User: How can an antibody grip a surface where charged side chains crowd around a few hydrophobic ones? The target is a bacterial DUF2620 domain-containing protein, and the binder is an Fv.

Target: MKKIVIGGQIDKNEVKDLVEKFSEGQFEIDIKSDLDAAMAVKSGQADYYVGACNTGGGGALAMALALLGRENCVTVSMPGNVMPEAEIRENVQSGKTAFGFTAQHKETVIPIIMDELKKTII

Starting Fv: VH: QVQLQQSDAELVKPGASVKISCKASGYTFPNREFHWVKQKPEQGLEWIGYINSKFDNTKYNEKFKGKATLTADKSSSTAYMQLNSLTSEDSAVYFCKMTRGAYWGQGTTLTVSS VL: DIVMTQSQKFMSTSLGNRVSVTCKASQNINELLAWFQQKPGQSPKTLIYSASRRASGVPDRFTGSGSGTDFTLTINNVQSEDLAEYFCQQYYTPPLTFGGGTKLEIK

Computed backbone of the complex, before any changes:
Amino acid sequence: MKKIVIGGQIDKNEVKDLVEKFSEGQFEIDIKSDLDAAMAVKSGQADYYVGACNTGGGGALAMALALLGRENCVTVSMPGNVMPEAEIRENVQSGKTAFGFTAQHKETVIPIIMDELKKTII
Amino acid sequence: QVQLQQSDAELVKPGASVKISCKASGYTFPNREFHWVKQKPEQGLEWIGYINSKFDNTKYNEKFKGKATLTADKSSSTAYMQLNSLTSEDSAVYFCKMTRGAYWGQGTTLTVSS
Amino acid sequence: DIVMTQSQKFMSTSLGNRVSVTCKASQNINELLAWFQQKPGQSPKTLIYSASRRASGVPDRFTGSGSGTDFTLTINNVQSEDLAEYFCQQYYTPPLTFGGGTKLEIK
Repeated sequence: MKKIVIGGQIDKNEVKDLVEKFSEGQFEIDIKSDLDAAMAVKSGQADYYVGACNTGGGGALAMALALLGRENCVTVSMPGNVMPEAEIRENVQSGKTAFGFTAQHKETVIPIIMDELKKTII
Repeated sequence: QVQLQQSDAELVKPGASVKISCKASGYTFPNREFHWVKQKPEQGLEWIGYINSKFDNTKYNEKFKGKATLTADKSSSTAYMQLNSLTSEDSAVYFCKMTRGAYWGQGTTLTVSS
Repeated sequence: DIVMTQSQKFMSTSLGNRVSVTCKASQNINELLAWFQQKPGQSPKTLIYSASRRASGVPDRFTGSGSGTDFTLTINNVQSEDLAEYFCQQYYTPPLTFGGGTKLEIK
């Protein structure tokens, strides 16, 4: 099975629960520190990184940006600003492997990300 | 619109090698898996393996290790499968399939004749 | 290796009928099952993924169901263009494996 690692700064258990719910048994899911999560994706031990913070991608994606590069990472929400659904889908479709967002938006963005990721593995 | 165009049918001698291509068009070639499938009449479909062009990693069906070699050229959006030491058992139609939208190539017929 | 079994190699039906094609996995594969349609002389076409989700452009009369080891493709209101062979495939773990296929004939 493809593997998603949960990183980020906050709400790791809540993010994992949502990712598990919307994965529908199609992904293996682990929580790791930001460094270990980014390293797991870089080495191919994991396929995707998902993480939350209070300020969107900055705190959630710091290690992912450093190790995977900006072209592989996307911030899908910030305080007061959620990326439109179509744009979130386009970023998953383009092959991004690391997704950061504001924890308040986890219920909005995770279902969209997971719907597109399930299409990726078929 | 995304399309997969495979190379033309091949007629080859036993012991030779062949390289089948699968060119994706209509998009950029990021993090996707190109799968290869063998179809013989009466034997159904067999999965050969895949290549992920972004991370350059492969997985093979153990049955095809040493027989098939999967490569990709990101600059041309083309996946390749090389088949070595051909025998009549390798005569089949070979399909490529790209993940994410499940696009299939038209198939490449390989005939290995003595 | 996970063995995918389609116990019915051939099925016959009439236009407008409902048919069910079954597929059994030798072990639990969750919902990581796809159904493909292959018309004579053509490449396969993806009908169903994730056991029950229709691929883009697939008519509503095709439905998938099941989880774990037992899976069903149901074709409601069979049309003449549904003359094809139908394959299941698991993508839970490599090697990815296909069922032996079910050929649908229309009387």

Advisor: It has to cover the nonpolar groups while leaving the charges either paired or in water. The site includes both ends of the target chain shown, M1 and I122, along with nearby loops and helices. Every structure and binding outcome here is computed, and none has been checked by experiment.

Binder residues carry HC or LC for heavy or light chain, and unprefixed residues are the target's. Numbering is sequential along each chain. The template is the best design so far, initially the starting Fv.

User: What does HC G101W do?

Advisor: The variant is a far poorer predicted binder. In CDR-H3, the glycine just grazes K119 and I122, and with tryptophan the Fv cannot be placed reliably. There is probably no room for a large ring.

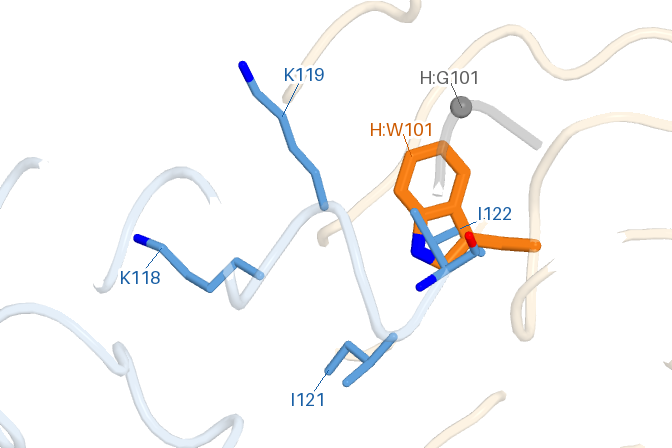
HC G101W, overlaid on the template's pose near K118, K119, I121 and I122, with the old side chain gray, the new one orange and target residues blue. Dashes in these pictures mark polar contacts in a single prediction; some don't hold up in repeat predictions, and the text doesn't count them.

User: And LC S50H, in CDR-L2?

Advisor: It is predicted to bind more weakly. The serine hydrogen-bonds to Q26, while the histidine variant has no dependable pose. Histidine can also form hydrogen bonds, but its ring may not fit the same spacing.

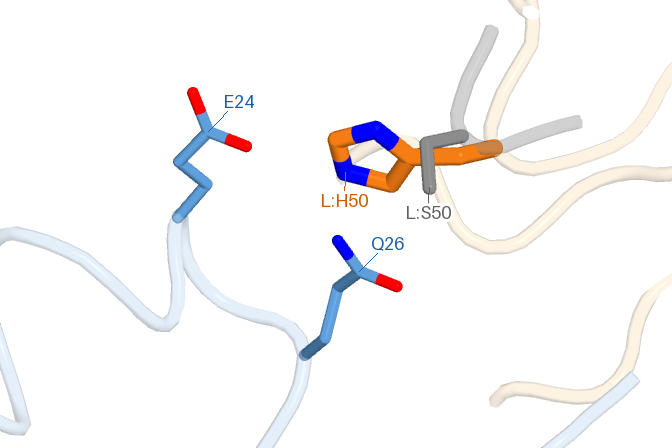
LC S50H beside target E24 and Q26.

User: What about HC P30E, in CDR-H1?

Advisor: Predicted binding is essentially unchanged, so the template stays. Proline brushes S94 and G95, and glutamate finds no lasting partner. Elsewhere, HC K54 trades its hydrogen bond to N72 for a salt bridge with E71.

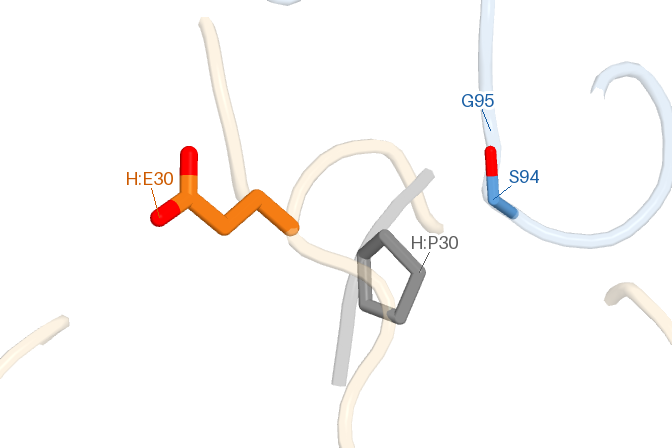
HC P30E near target S94 and G95.

User: How does LC S50V fare?

Advisor: The predicted effect is strongly negative, and the pose is uncertain. Valine has no hydroxyl to offer Q26. Together with the histidine result, this suggests that the position needs a side chain both small and polar.

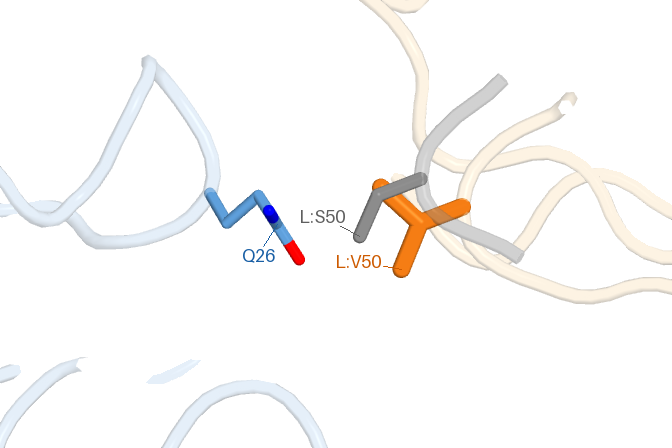
LC S50V next to target Q26.

User: What happens with LC Y49L?

Advisor: This variant is predicted to bind much more weakly. The framework tyrosine lies against K119 and I122, and leucine yields no trustworthy pose. A broad ring probably covers the lysine's carbon chain and the isoleucine in a way leucine cannot.

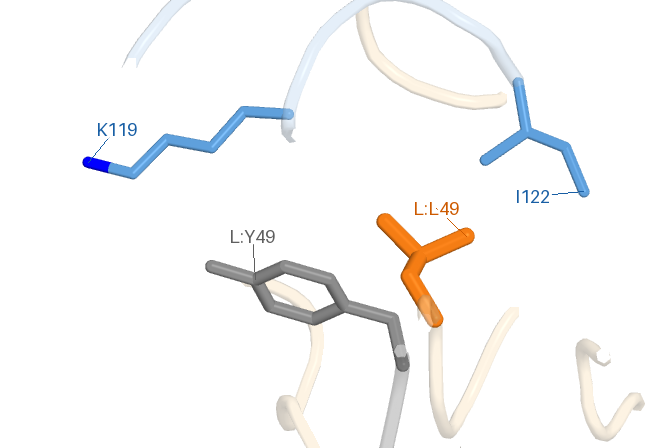
LC Y49L with target K119 and I122.

User: And LC N30Q, in CDR-L1?

Advisor: It is a poorer predicted binder. Asparagine hydrogen-bonds to the backbone of G25, whereas glutamine only skims M1 and G25. The amide is the same, but an extra methylene seems to carry it out of position.

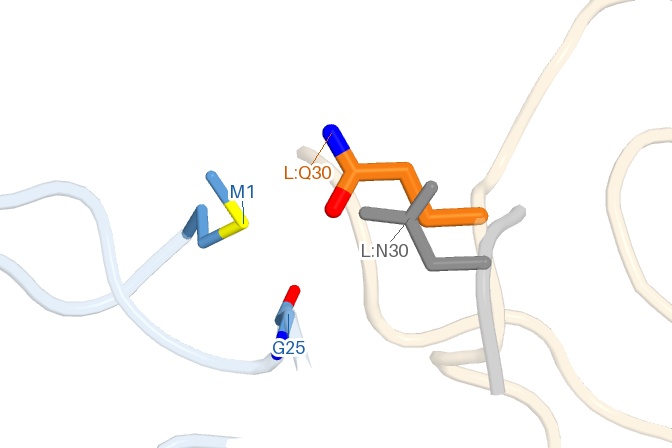
LC N30Q near target M1 and G25.

User: What does HC P30I do?

Advisor: The predicted effect is positive, and this becomes the template. Isoleucine keeps only a faint contact with S94, but neighboring HC N31 gains a hydrogen bond to the G95 backbone, and HC K54 pairs with E71. That salt bridge also appears with HC P30E without benefit, so a better-seated loop is the likelier explanation.

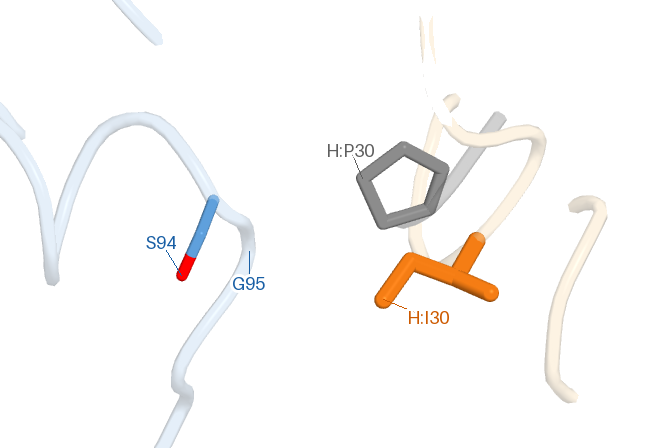
HC P30I beside target S94 and G95.

User: What about HC R100G, in CDR-H3?

Advisor: This variant is predicted to bind more tightly and is carried forward. Arginine's salt bridge with E116 and its packing against Q93 and T120 disappear. Glycine retains the backbone-to-backbone hydrogen bonds with T120 and I122, and LC Y49 gains contact with K118. The backbone seems to do the essential work, and shedding the long side chain may let the Fv settle better.

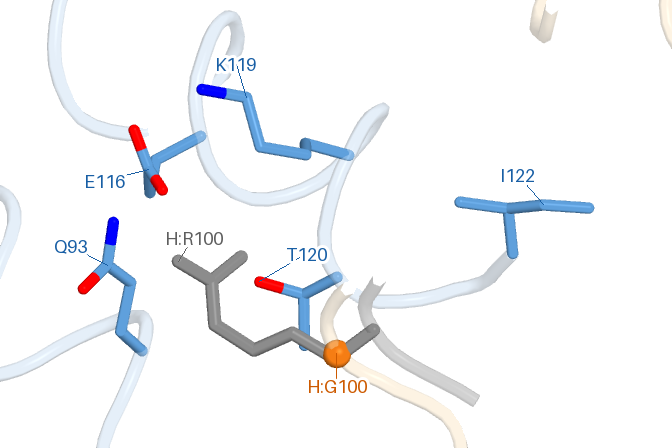
HC R100G among target Q93, E116, K119, T120 and I122.

User: How does LC Y91M, in CDR-L3, turn out?

Advisor: It is a much poorer predicted binder. Tyrosine rests against I121 and I122, while methionine leaves the pose in doubt. Though hydrophobic, its flexible chain probably cannot replace the ring's firm, flat surface.

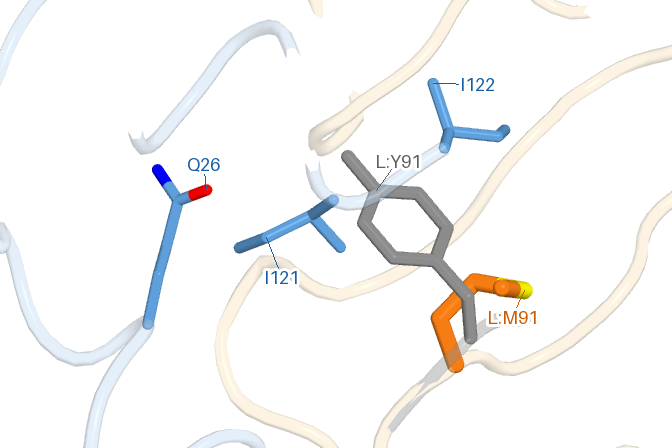
LC Y91M near target Q26, I121 and I122.

User: And HC K54E, in CDR-H2?

Advisor: The predicted effect is neutral, and lysine stays. In this template it leans on N72. Glutamate hydrogen-bonds to N72 but brings its negative charge near E71, while HC N31 gains contact with T97. The gains and the repulsion may cancel.

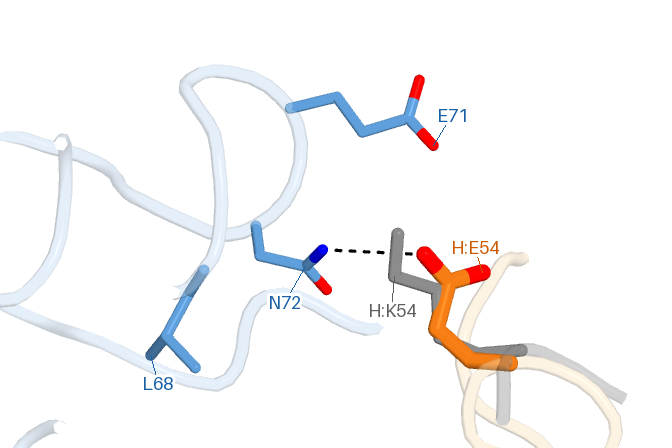
HC K54E with target L68, E71 and N72.

User: What happens with LC L32G, in CDR-L1?

Advisor: The variant is predicted to bind more weakly. Leucine covers M1 and Q26, and glycine retains only a glancing contact with Q26. LC Y91 picks up a hydrogen bond to Q26, which apparently does not repay the lost packing.

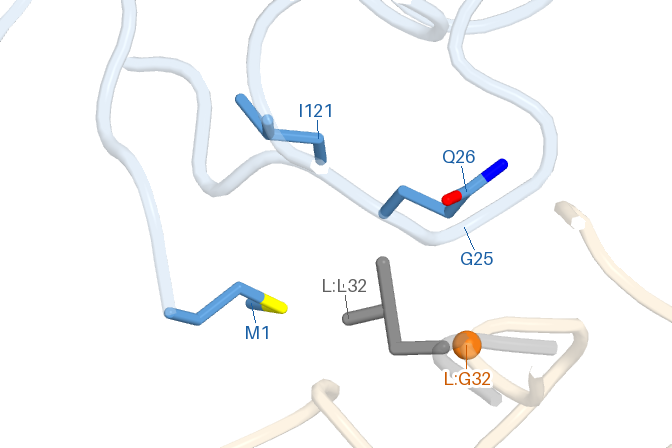
LC L32G among target M1, G25, Q26 and I121.

User: What about HC N52K, in CDR-H2?

Advisor: It is a far better predicted binder and becomes the template. Asparagine has no stable partner, whereas lysine reaches D47 and forms a salt bridge, probably the main gain. The heavy chain also makes new contacts, HC Y27 with S94 and HC I30 with E71, while HC N31 shifts its packing from G95 to T97.

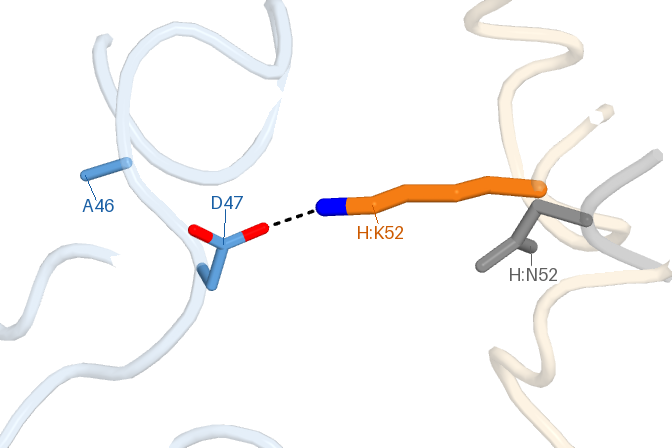
HC N52K near target A46 and D47.

User: And HC R32K, in CDR-H1?

Advisor: The predicted effect is negative. Both side chains hydrogen-bond to the Q93 backbone, but with lysine the contact between HC I30 and E71 is lost. Arginine may brace the loop better, though the contacts explain this only partly.

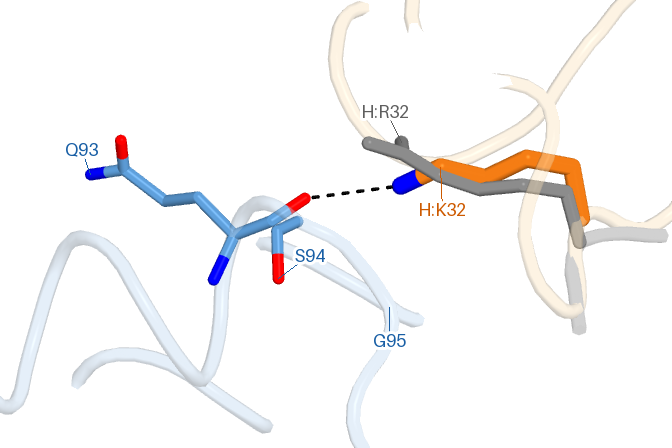
HC R32K beside target Q93, S94 and G95.

User: How does LC Y91I fare?

Advisor: It is predicted to bind more weakly. Isoleucine keeps tyrosine's contact with I121 but misses I122, which LC T46 now touches. HC Y27 also loses its hold on S94, and HC G100 its backbone bond with T120. As with methionine, hydrophobicity alone seems insufficient, and the ring may help position both chains.

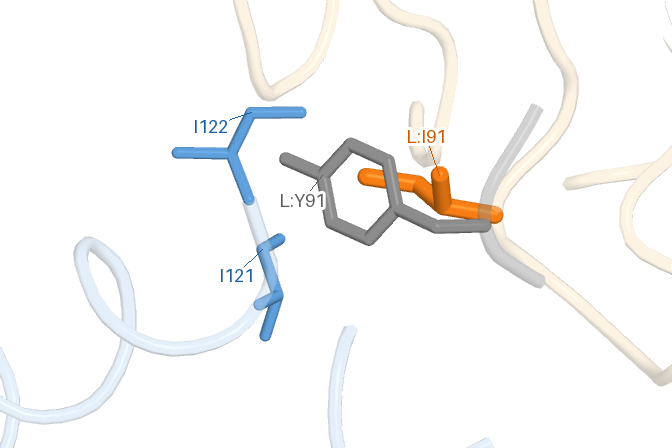
LC Y91I with target I121 and I122.

User: What does HC K54A + LC A55L + LC L96H do?

Advisor: The combination is a better predicted binder and becomes the template. HC K54, paired with E71 at this stage, gives way to an alanine that just brushes N72. LC positions 55, in CDR-L2, and 96, in CDR-L3, make no lasting target contact before or after.

Elsewhere, HC Y50 gains a hydrogen bond to K2 and HC A102 a backbone bond with I122, while HC Y27 loses its bond to the S94 backbone. The benefit may be indirect, and no single change can be credited.

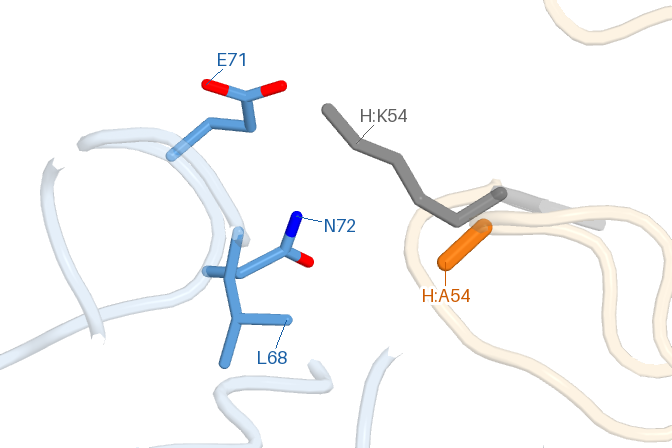
HC K54A near target L68, E71 and N72.

User: Which design is best overall?

Advisor: It is this latest template, carrying HC P30I + HC N52K + HC K54A + HC R100G + LC A55L + LC L96H. It is predicted to bind far more tightly than the starting Fv, and its modelled interface is confident.

Final Fv: VH: QVQLQQSDAELVKPGASVKISCKASGYTFINREFHWVKQKPEQGLEWIGYIKSAFDNTKYNEKFKGKATLTADKSSSTAYMQLNSLTSEDSAVYFCKMTGGAYWGQGTTLTVSS VL: DIVMTQSQKFMSTSLGNRVSVTCKASQNINELLAWFQQKPGQSPKTLIYSASRRLSGVPDRFTGSGSGTDFTLTINNVQSEDLAEYFCQQYYTPPHTFGGGTKLEIK

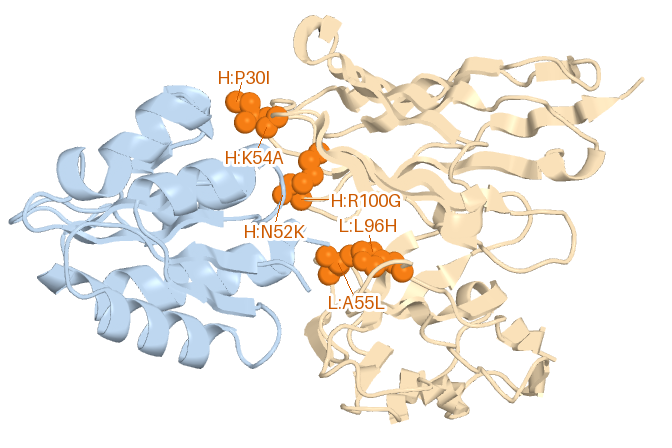
The whole final complex, with the target pale blue, the binder pale orange and side chains that differ from the start as orange spheres.

User: So what does this target want from a binder?

Advisor: The predictions favor enclosing the target's C-terminal end, around I122, with aromatic rings at LC Y49 and LC Y91. They also favor glycines at HC 100 and 101, with the CDR-H3 backbone hydrogen-bonding to T120 and I122.

Near G25 and Q26, they favor short polar side chains at LC N30 and LC S50, with LC L32 supplying hydrophobic cover. On the heavy chain, the preferred choices are lysine at HC 52 to pair with D47, arginine at HC 32 by the Q93 backbone, and isoleucine at HC 30. The final model also pairs HC E33 with K2 and LC R53 with E24 and D115, though no variant tests those positions.

The predictions argue against bulk at HC 101, aliphatic substitutes for either of those tyrosines, stripping the side chain from LC 32, and enlarging the small hydrogen-bonding residues. Salt bridges need judging individually: the one to D47 accompanies a large predicted gain, while those to E116 and E71 appear dispensable.